Side-chain swaps in a minibinder for an Arm DNA-binding domain-containing protein

The target was an Arm DNA-binding domain-containing protein from Riemerella anatipestifer.

Target sequence: MKYSFFLKKDHKNKDGKYPLYLNLYIHKQRKRIPVELYIKNRDWSQTKQEVLKTCDQHHDFNLILRDIEAKINKIEIQYRLTNEPLTVDKCAELLRRPDLTVDFISFMEYEMRLKNMEENSLKNHCSVLKKLKEYTATLLFADVNETFISKYRKLVVHFK

Starting binder sequence: SKKLKKREKEFKKLKKEVRKDFKKLQKKFKNGTITDSDLKKYTKKLFELKKLVSNPKDERIFYSLVFDFLVLLYKIEKANN

Backbone model:
Amino acid sequence: MKYSFFLKKDHKNKDGKYPLYLNLYIHKQRKRIPVELYIKNRDWSQTKQEVLKTCDQHHDFNLILRDIEAKINKIEIQYRLTNEPLTVDKCAELLRRPDLTVDFISFMEYEMRLKNMEENSLKNHCSVLKKLKEYTATLLFADVNETFISKYRKLVVHFK
Amino acid sequence: SKKLKKREKEFKKLKKEVRKDFKKLQKKFKNGTITDSDLKKYTKKLFELKKLVSNPKDERIFYSLVFDFLVLLYKIEKANN
Repeated sequence: MKYSFFLKKDHKNKDGKYPLYLNLYIHKQRKRIPVELYIKNRDWSQTKQEVLKTCDQHHDFNLILRDIEAKINKIEIQYRLTNEPLTVDKCAELLRRPDLTVDFISFMEYEMRLKNMEENSLKNHCSVLKKLKEYTATLLFADVNETFISKYRKLVVHFK
Repeated sequence: SKKLKKREKEFKKLKKEVRKDFKKLQKKFKNGTITDSDLKKYTKKLFELKKLVSNPKDERIFYSLVFDFLVLLYKIEKANN
């Protein structure tokens, strides 16, 4: 997989800025994905693939670009490890997904929807989710540690 | 990257042990012989696996195992009424 960012210079906005796009190249296919950043031509380095310090927001914009690159790298690694063919459309779809990795409850709901579970297994998983939501309003991945699991175990399993 | 590949191999080995131990827990639950000590030991081993997570695939596997364990805890509670 190859990728690069570029300014689409068809039309500039009222502030003289151009929209930034991501080019994806996978297996002889190409797709252009809007990044939804607007940058003056003089503030963009095509060679360095970065927003220059002449833009007041350069630090924040470059963090957004580095985050997009990190997501692309994770997607490529995932597909290499599973030997599944990666397409430009699939990569674009994965880049558009909300990041669900912060909230553990949302992760569990997502995992349940992807799995083709038996009705009884699905009922048990749904019951676990309901019980966790009653125990805590929010549960981030960072909160899922040994202490939390031990406290939850003692709460739900009565061994004296 | 040698450190990452070593950690991935260690994760794969410990994951097999965790899955084997989980099956033993399920058997003990069915037989009515499961104890708090069994659950406590498994919890510790499960979180040793977390220390070896080095990539998104292994991270997803770990949290899926956590979910499976939470389902077992629910089943034990339901059986105890």

Binding was never measured, and every structure and outcome described here is a computational prediction.

The first candidate carried Asp36Lys, Lys75Glu and Glu77Lys. In the starting binder, which served as the baseline, Asp36 and Glu77 formed salt bridges with target Arg153 and Lys131, respectively, while Lys75 grazed target Asn124. The predicted consequence was weaker binding. The binder shifted its pose, both bridges disappeared, and Lys77 lay against target Val157 and Phe159. Reversing the charge opposite Lys131 may have contributed, although the swaps could not be separated.

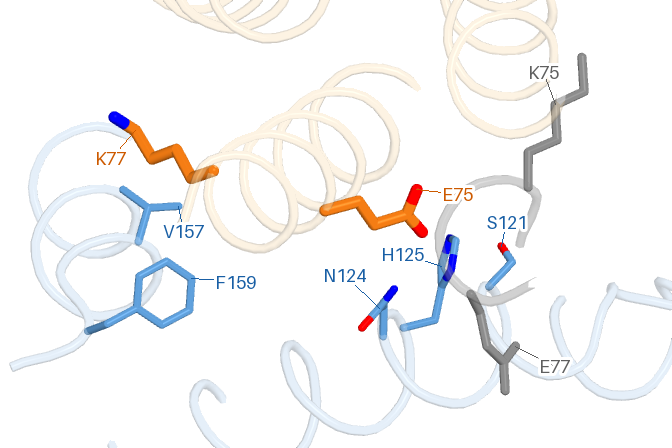
Glu77Lys and Lys75Glu near target Asn124, Val157 and Phe159, with the old binder laid onto the new pose, old side chains gray, new ones orange and target residues blue. Dashes in these pictures mark polar contacts in a single prediction; only those that persist from model to model count as bonds in the text.

The next candidate combined Tyr63His, Leu70Lys and Glu77Asp. Tyr63 had nestled among target Phe104, Phe107, Phe141 and Val144, Leu70 against Phe104 and Tyr152, and Glu77 against Lys131 and Val156. This was likely a far poorer binder than the baseline. No reliable pose emerged; pushing polar or charged groups into an oily surface was a plausible cause.

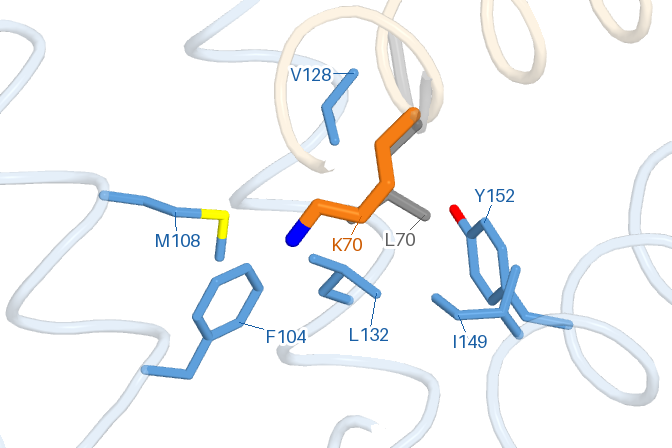
Leu70Lys, laid onto the earlier pose, among target Phe104, Val128, Ile149 and Tyr152.

Arg60Lys, Phe67Leu and Leu70Ile were made together. Arg60 had touched target Phe107 and paired with Glu111, Phe67 had spanned Met108, Met112, His125 and Val128, and Leu70 had met Phe104 and Tyr152. With these swaps, affinity was expected to decrease. Lys60 kept the salt bridge and Ile70 added target Ile149, but Leu67 reached only Met108, suggesting that it was too short for the space.

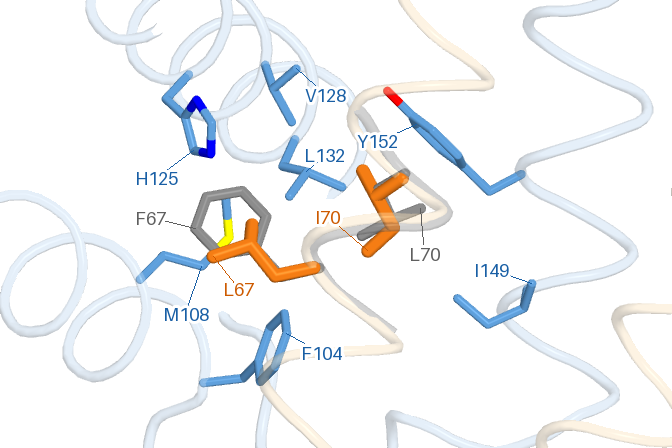
Leu70Ile and Phe67Leu beside target Phe104, Met108, His125 and Ile149.

Lys75Ile replaced a binder residue that only brushed target Asn124. Binding was predicted to hold, and the baseline stayed. Isoleucine made the same glancing contact, so the position probably contributed little. Elsewhere, target Lys115 traded a hydrogen bond with binder Ser64 for a salt bridge with Asp68.

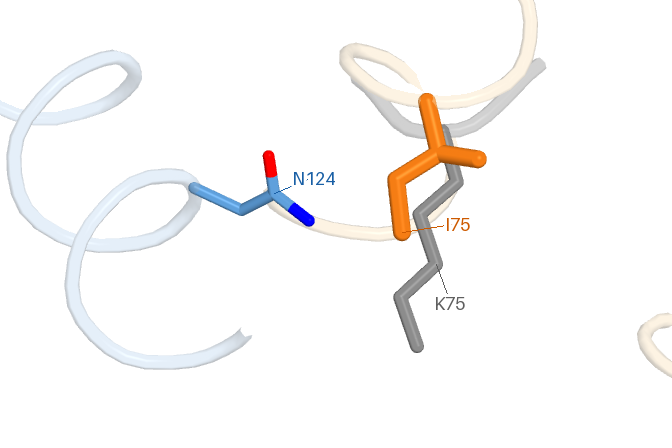
Lys75Ile next to target Asn124.

Tyr63Asn removed the ring that sat among target Phe104, Phe107, Phe141 and Val144 and hydrogen-bonded to the Phe141 backbone. The model made this a poorer binder than the baseline. Asn63 still touched the phenylalanines but lost Val144 and the hydrogen bond. A small polar amide presumably covered this hydrophobic patch badly.

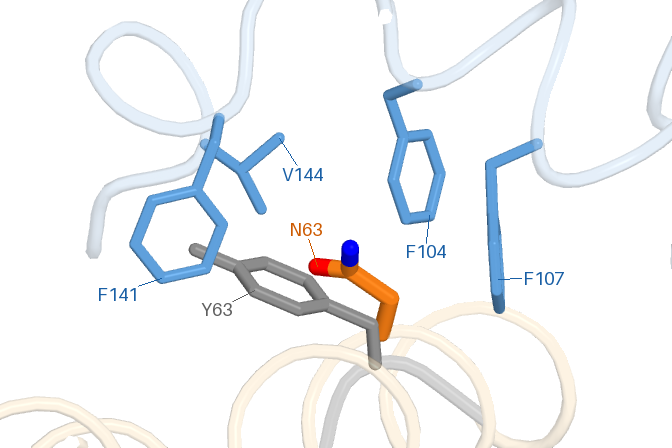
Tyr63Asn among target Phe104, Phe107, Phe141 and Val144.

Another candidate joined Asp36Asn, Val71Ala and Leu73Gly. Asp36 had paired with target Arg153, Val71 had rested on His125 and Val128, and Leu73 on Arg153 and Val157. Predicted affinity fell sharply. The binder could not be placed with confidence, perhaps because trimming these side chains removed packing surface while glycine also destabilized the binder's third helix.

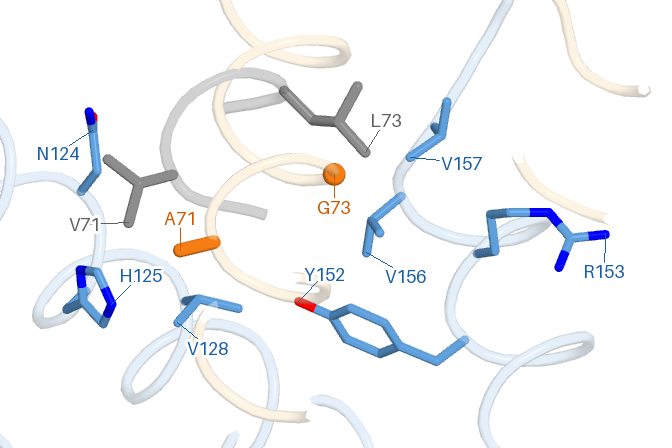
Val71Ala and Leu73Gly facing target His125, Val128, Arg153 and Val157.

Asp36Lys was then examined alone, in the second helix, where the aspartate had bridged to target Arg153 and touched Phe159. Computed binding improved, and this candidate became the baseline. Lys36 kept only the Phe159 contact, while binder Glu59 gained target Phe141 and Ser64 lost its bond to Lys115. The contacts did not explain the gain, but the Arg153 bridge was apparently dispensable.

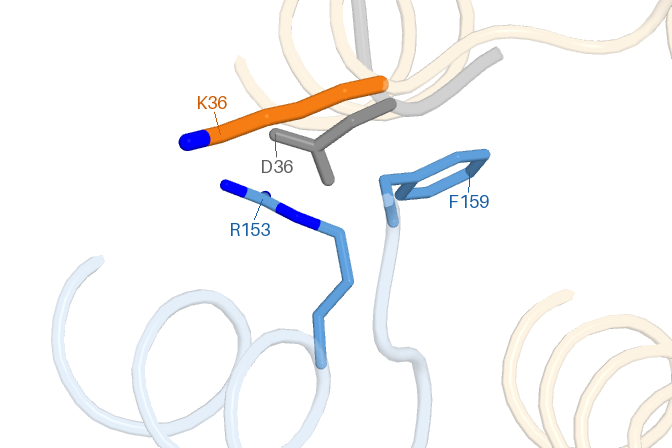
Asp36Lys beside target Arg153 and Phe159.

Tyr63Phe deleted the hydroxyl from a residue that now touched target Phe104, Phe141 and Val144 and bonded to the Phe141 backbone. The candidate was likely on par with the baseline and was not kept. Phe63 preserved the packing and added target Phe107, which implied that hydrophobic bulk mattered more than the hydrogen bond.

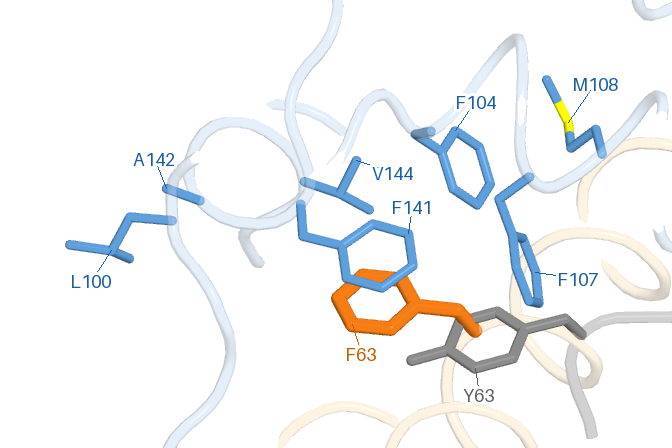
Tyr63Phe among target Phe104, Phe107, Phe141 and Val144.

Phe47Ile, Tyr63Met and Leu73Phe followed as a set. Phe47 had covered target Val144, Asn145, Glu146 and Ile149, Tyr63 the patch around Phe141, and Leu73 both Arg153 and Val157. Affinity was expected to stay about level, and the baseline was unchanged. Ile47 retained only Asn145 and Glu146, Met63 lay among the target's phenylalanines, and Phe73 added Ile149 and Tyr152. Binder Arg60 and Glu77 lost their salt bridges, so gains and losses may have cancelled.

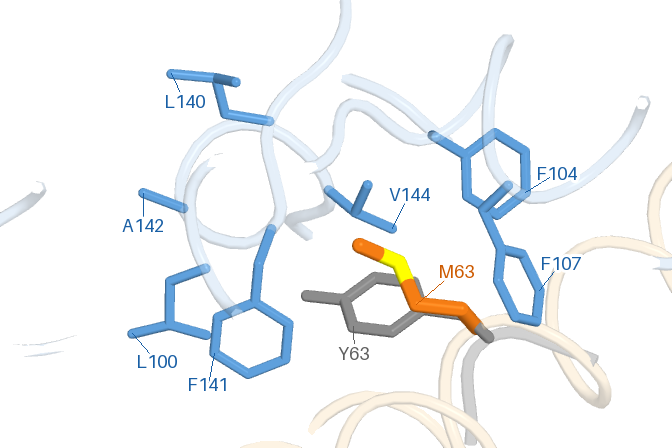
Tyr63Met near target Phe104, Phe107 and Phe141.

A further candidate bore Ile34Met, Arg60Lys and Phe67Trp. Ile34, in a loop, had skimmed target Phe159, Arg60 had paired with Glu111, and Phe67 had spanned Met108, Met112, His125 and Val128. The prediction was that binding held, and none of these swaps was adopted. Met34 remained marginal and Lys60 had no stable partner, whereas Trp67 reached target Phe104 and Leu129 and hydrogen-bonded to His125. The site evidently had room for a larger side chain, which possibly offset the lost bridge.

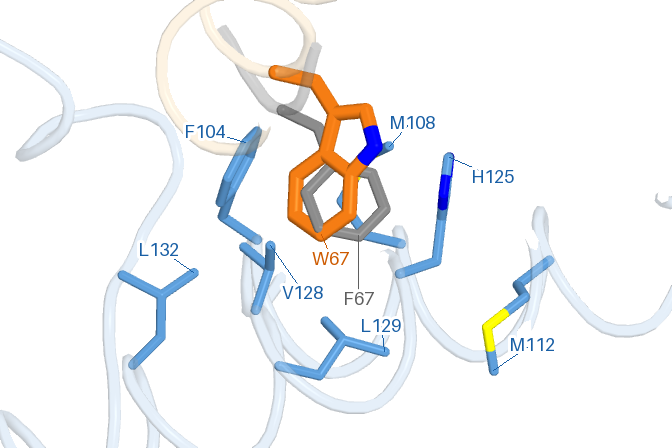
Phe67Trp among target Phe104, Met108, His125, Val128 and Leu129.

Lys50Met removed a second-helix amine that had hydrogen-bonded to the backbone of target Val144. The result was likely a poorer binder than the baseline. Met50 found no lasting contact, and binder Glu59, Arg60 and Val66 lost packing against the target's phenylalanines. Methionine resembles lysine in length but cannot donate that bond, which may have anchored this edge of the interface.

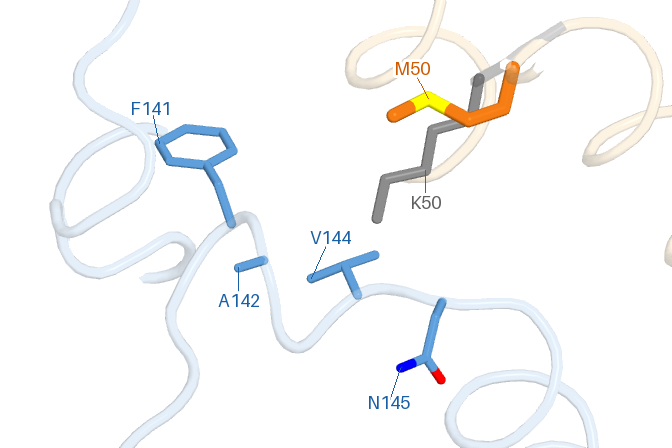
Lys50Met beside target Phe141, Ala142, Val144 and Asn145.

Lys50Tyr, Ser54Phe and Tyr63Phe were then combined. Lys50 had bonded to the backbone of target Val144, Ser54 lay in a loop without a steady partner, and Tyr63 sat against Phe104, Phe141 and Val144. Modelled affinity dropped steeply. Tyr50 made no persistent contact, Phe54 merely grazed target Thr82, and Phe63 packed as it had alone. Since Tyr63Phe by itself was neutral, suspicion fell on the lost lysine, the exposed Phe54, or both.

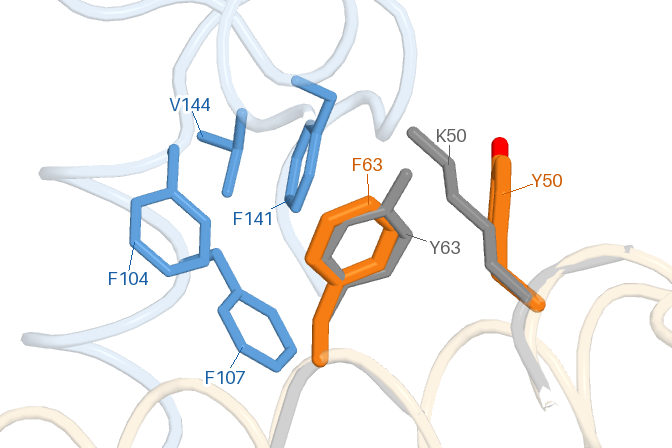
Tyr63Phe and Lys50Tyr near target Phe104, Phe141 and Val144, with the old binder laid onto the new pose.

Lys75Gln returned to the binder position that skirted target Asn124. Predicted binding held, leaving the baseline in place. Glutamine touched Asn124 just as lightly, again consistent with a peripheral site that tolerated different chemistries.

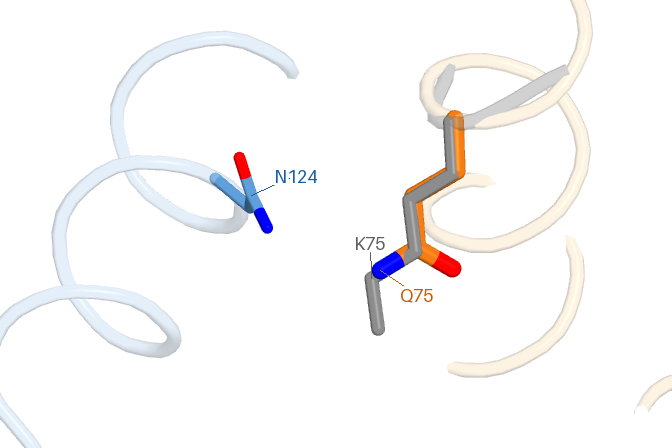
Lys75Gln next to target Asn124.

Glu59Leu, Tyr63Phe and Lys75Met made up the next candidate. Glu59 and Tyr63 had both leaned on target Phe141, while Lys75 hardly reached Asn124. This was likely a better binder than the baseline, and all three swaps were carried forward. Leu59 met target Asp99, Val102 and Phe141, Phe63 also reached Val102, Met75 settled against Asn124, and binder Lys50 gained a bond to the Phe141 backbone. Replacing a carboxylate with leucine beside an aromatic ring was a plausible source of the gain, though it was never isolated.

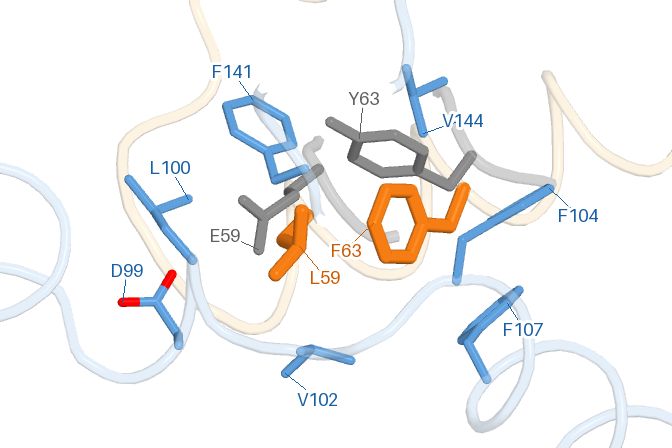
Tyr63Phe and Glu59Leu around target Asp99, Val102, Phe104 and Phe141.

Phe47Met, Phe67Arg, Leu73Phe and Tyr74Glu were introduced together. Phe47 had covered target Val144 to Glu146 and Ile149, and Phe67 had touched Phe104, Met108, Met112, His125 and Val128. Leu73 had met Tyr152 and Arg153, and Tyr74 had lain along Asn124, Ser127, Val128 and Lys131. Affinity was predicted to increase, and this became the baseline.

Met47 kept only target Asn145 and Glu146, while Phe73 added Ile149 and Val157. Arg67 packed against Phe104, Met108 and His125 and formed a salt bridge with Glu111, despite the nearby positive charge of Lys115. Glu74 paired with Lys131 and hydrogen-bonded to Ser127 and Tyr152. Complementary charges at the rim of the hydrophobic surface may have helped, but no single swap could be credited.

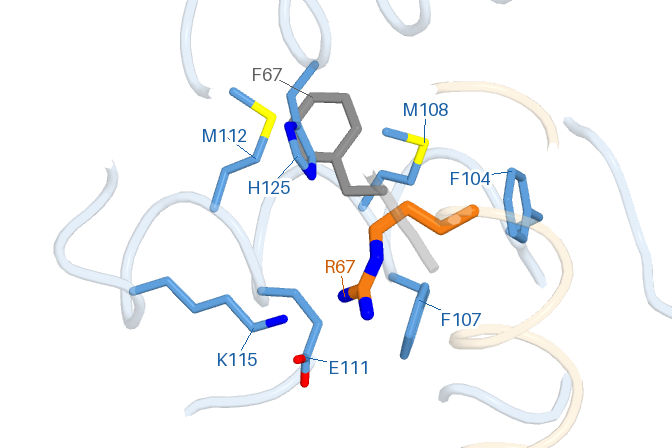
Phe67Arg among target Phe104, Met108, Glu111, Lys115 and His125.

That candidate was the best overall, with a confidently modelled interface and far better predicted binding than the start. It retained Asp36Lys, Phe47Met, Glu59Leu, Tyr63Phe, Phe67Arg, Leu73Phe, Tyr74Glu and Lys75Met.

Final binder sequence: SKKLKKREKEFKKLKKEVRKDFKKLQKKFKNGTITKSDLKKYTKKLMELKKLVSNPKDLRIFFSLVRDFLVLFEMIEKANN

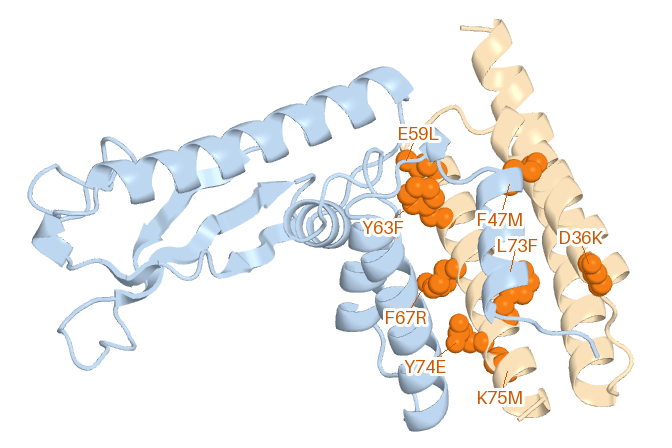
The final complex, with the target pale blue, the binder pale orange and side chains that differ from the start as orange spheres.

Taken together, the predictions favored a hydrophobic core supplied mainly by the binder's third helix. Position 63 needed a sizeable, largely nonpolar side chain against target Phe104, Phe107 and Phe141, with Leu59 alongside. Leu70 covered target Phe104 and Tyr152, and position 73 accommodated leucine or phenylalanine near Arg153 and Val157. Around this core, the predictions favored Lys50 as a donor to the target backbone near Val144, and lysine over aspartate at position 36. The best combination also placed arginine at 67 opposite target Glu111 and glutamate at 74 opposite Lys131, while position 75 was permissive.

The clearest swaps to avoid were a small polar residue at 63 and removal of the amine at 50. Lysine at 70 or 77, leucine at 67, and shrinking 71 and 73 were also disfavored, although each was seen only in combination with other swaps.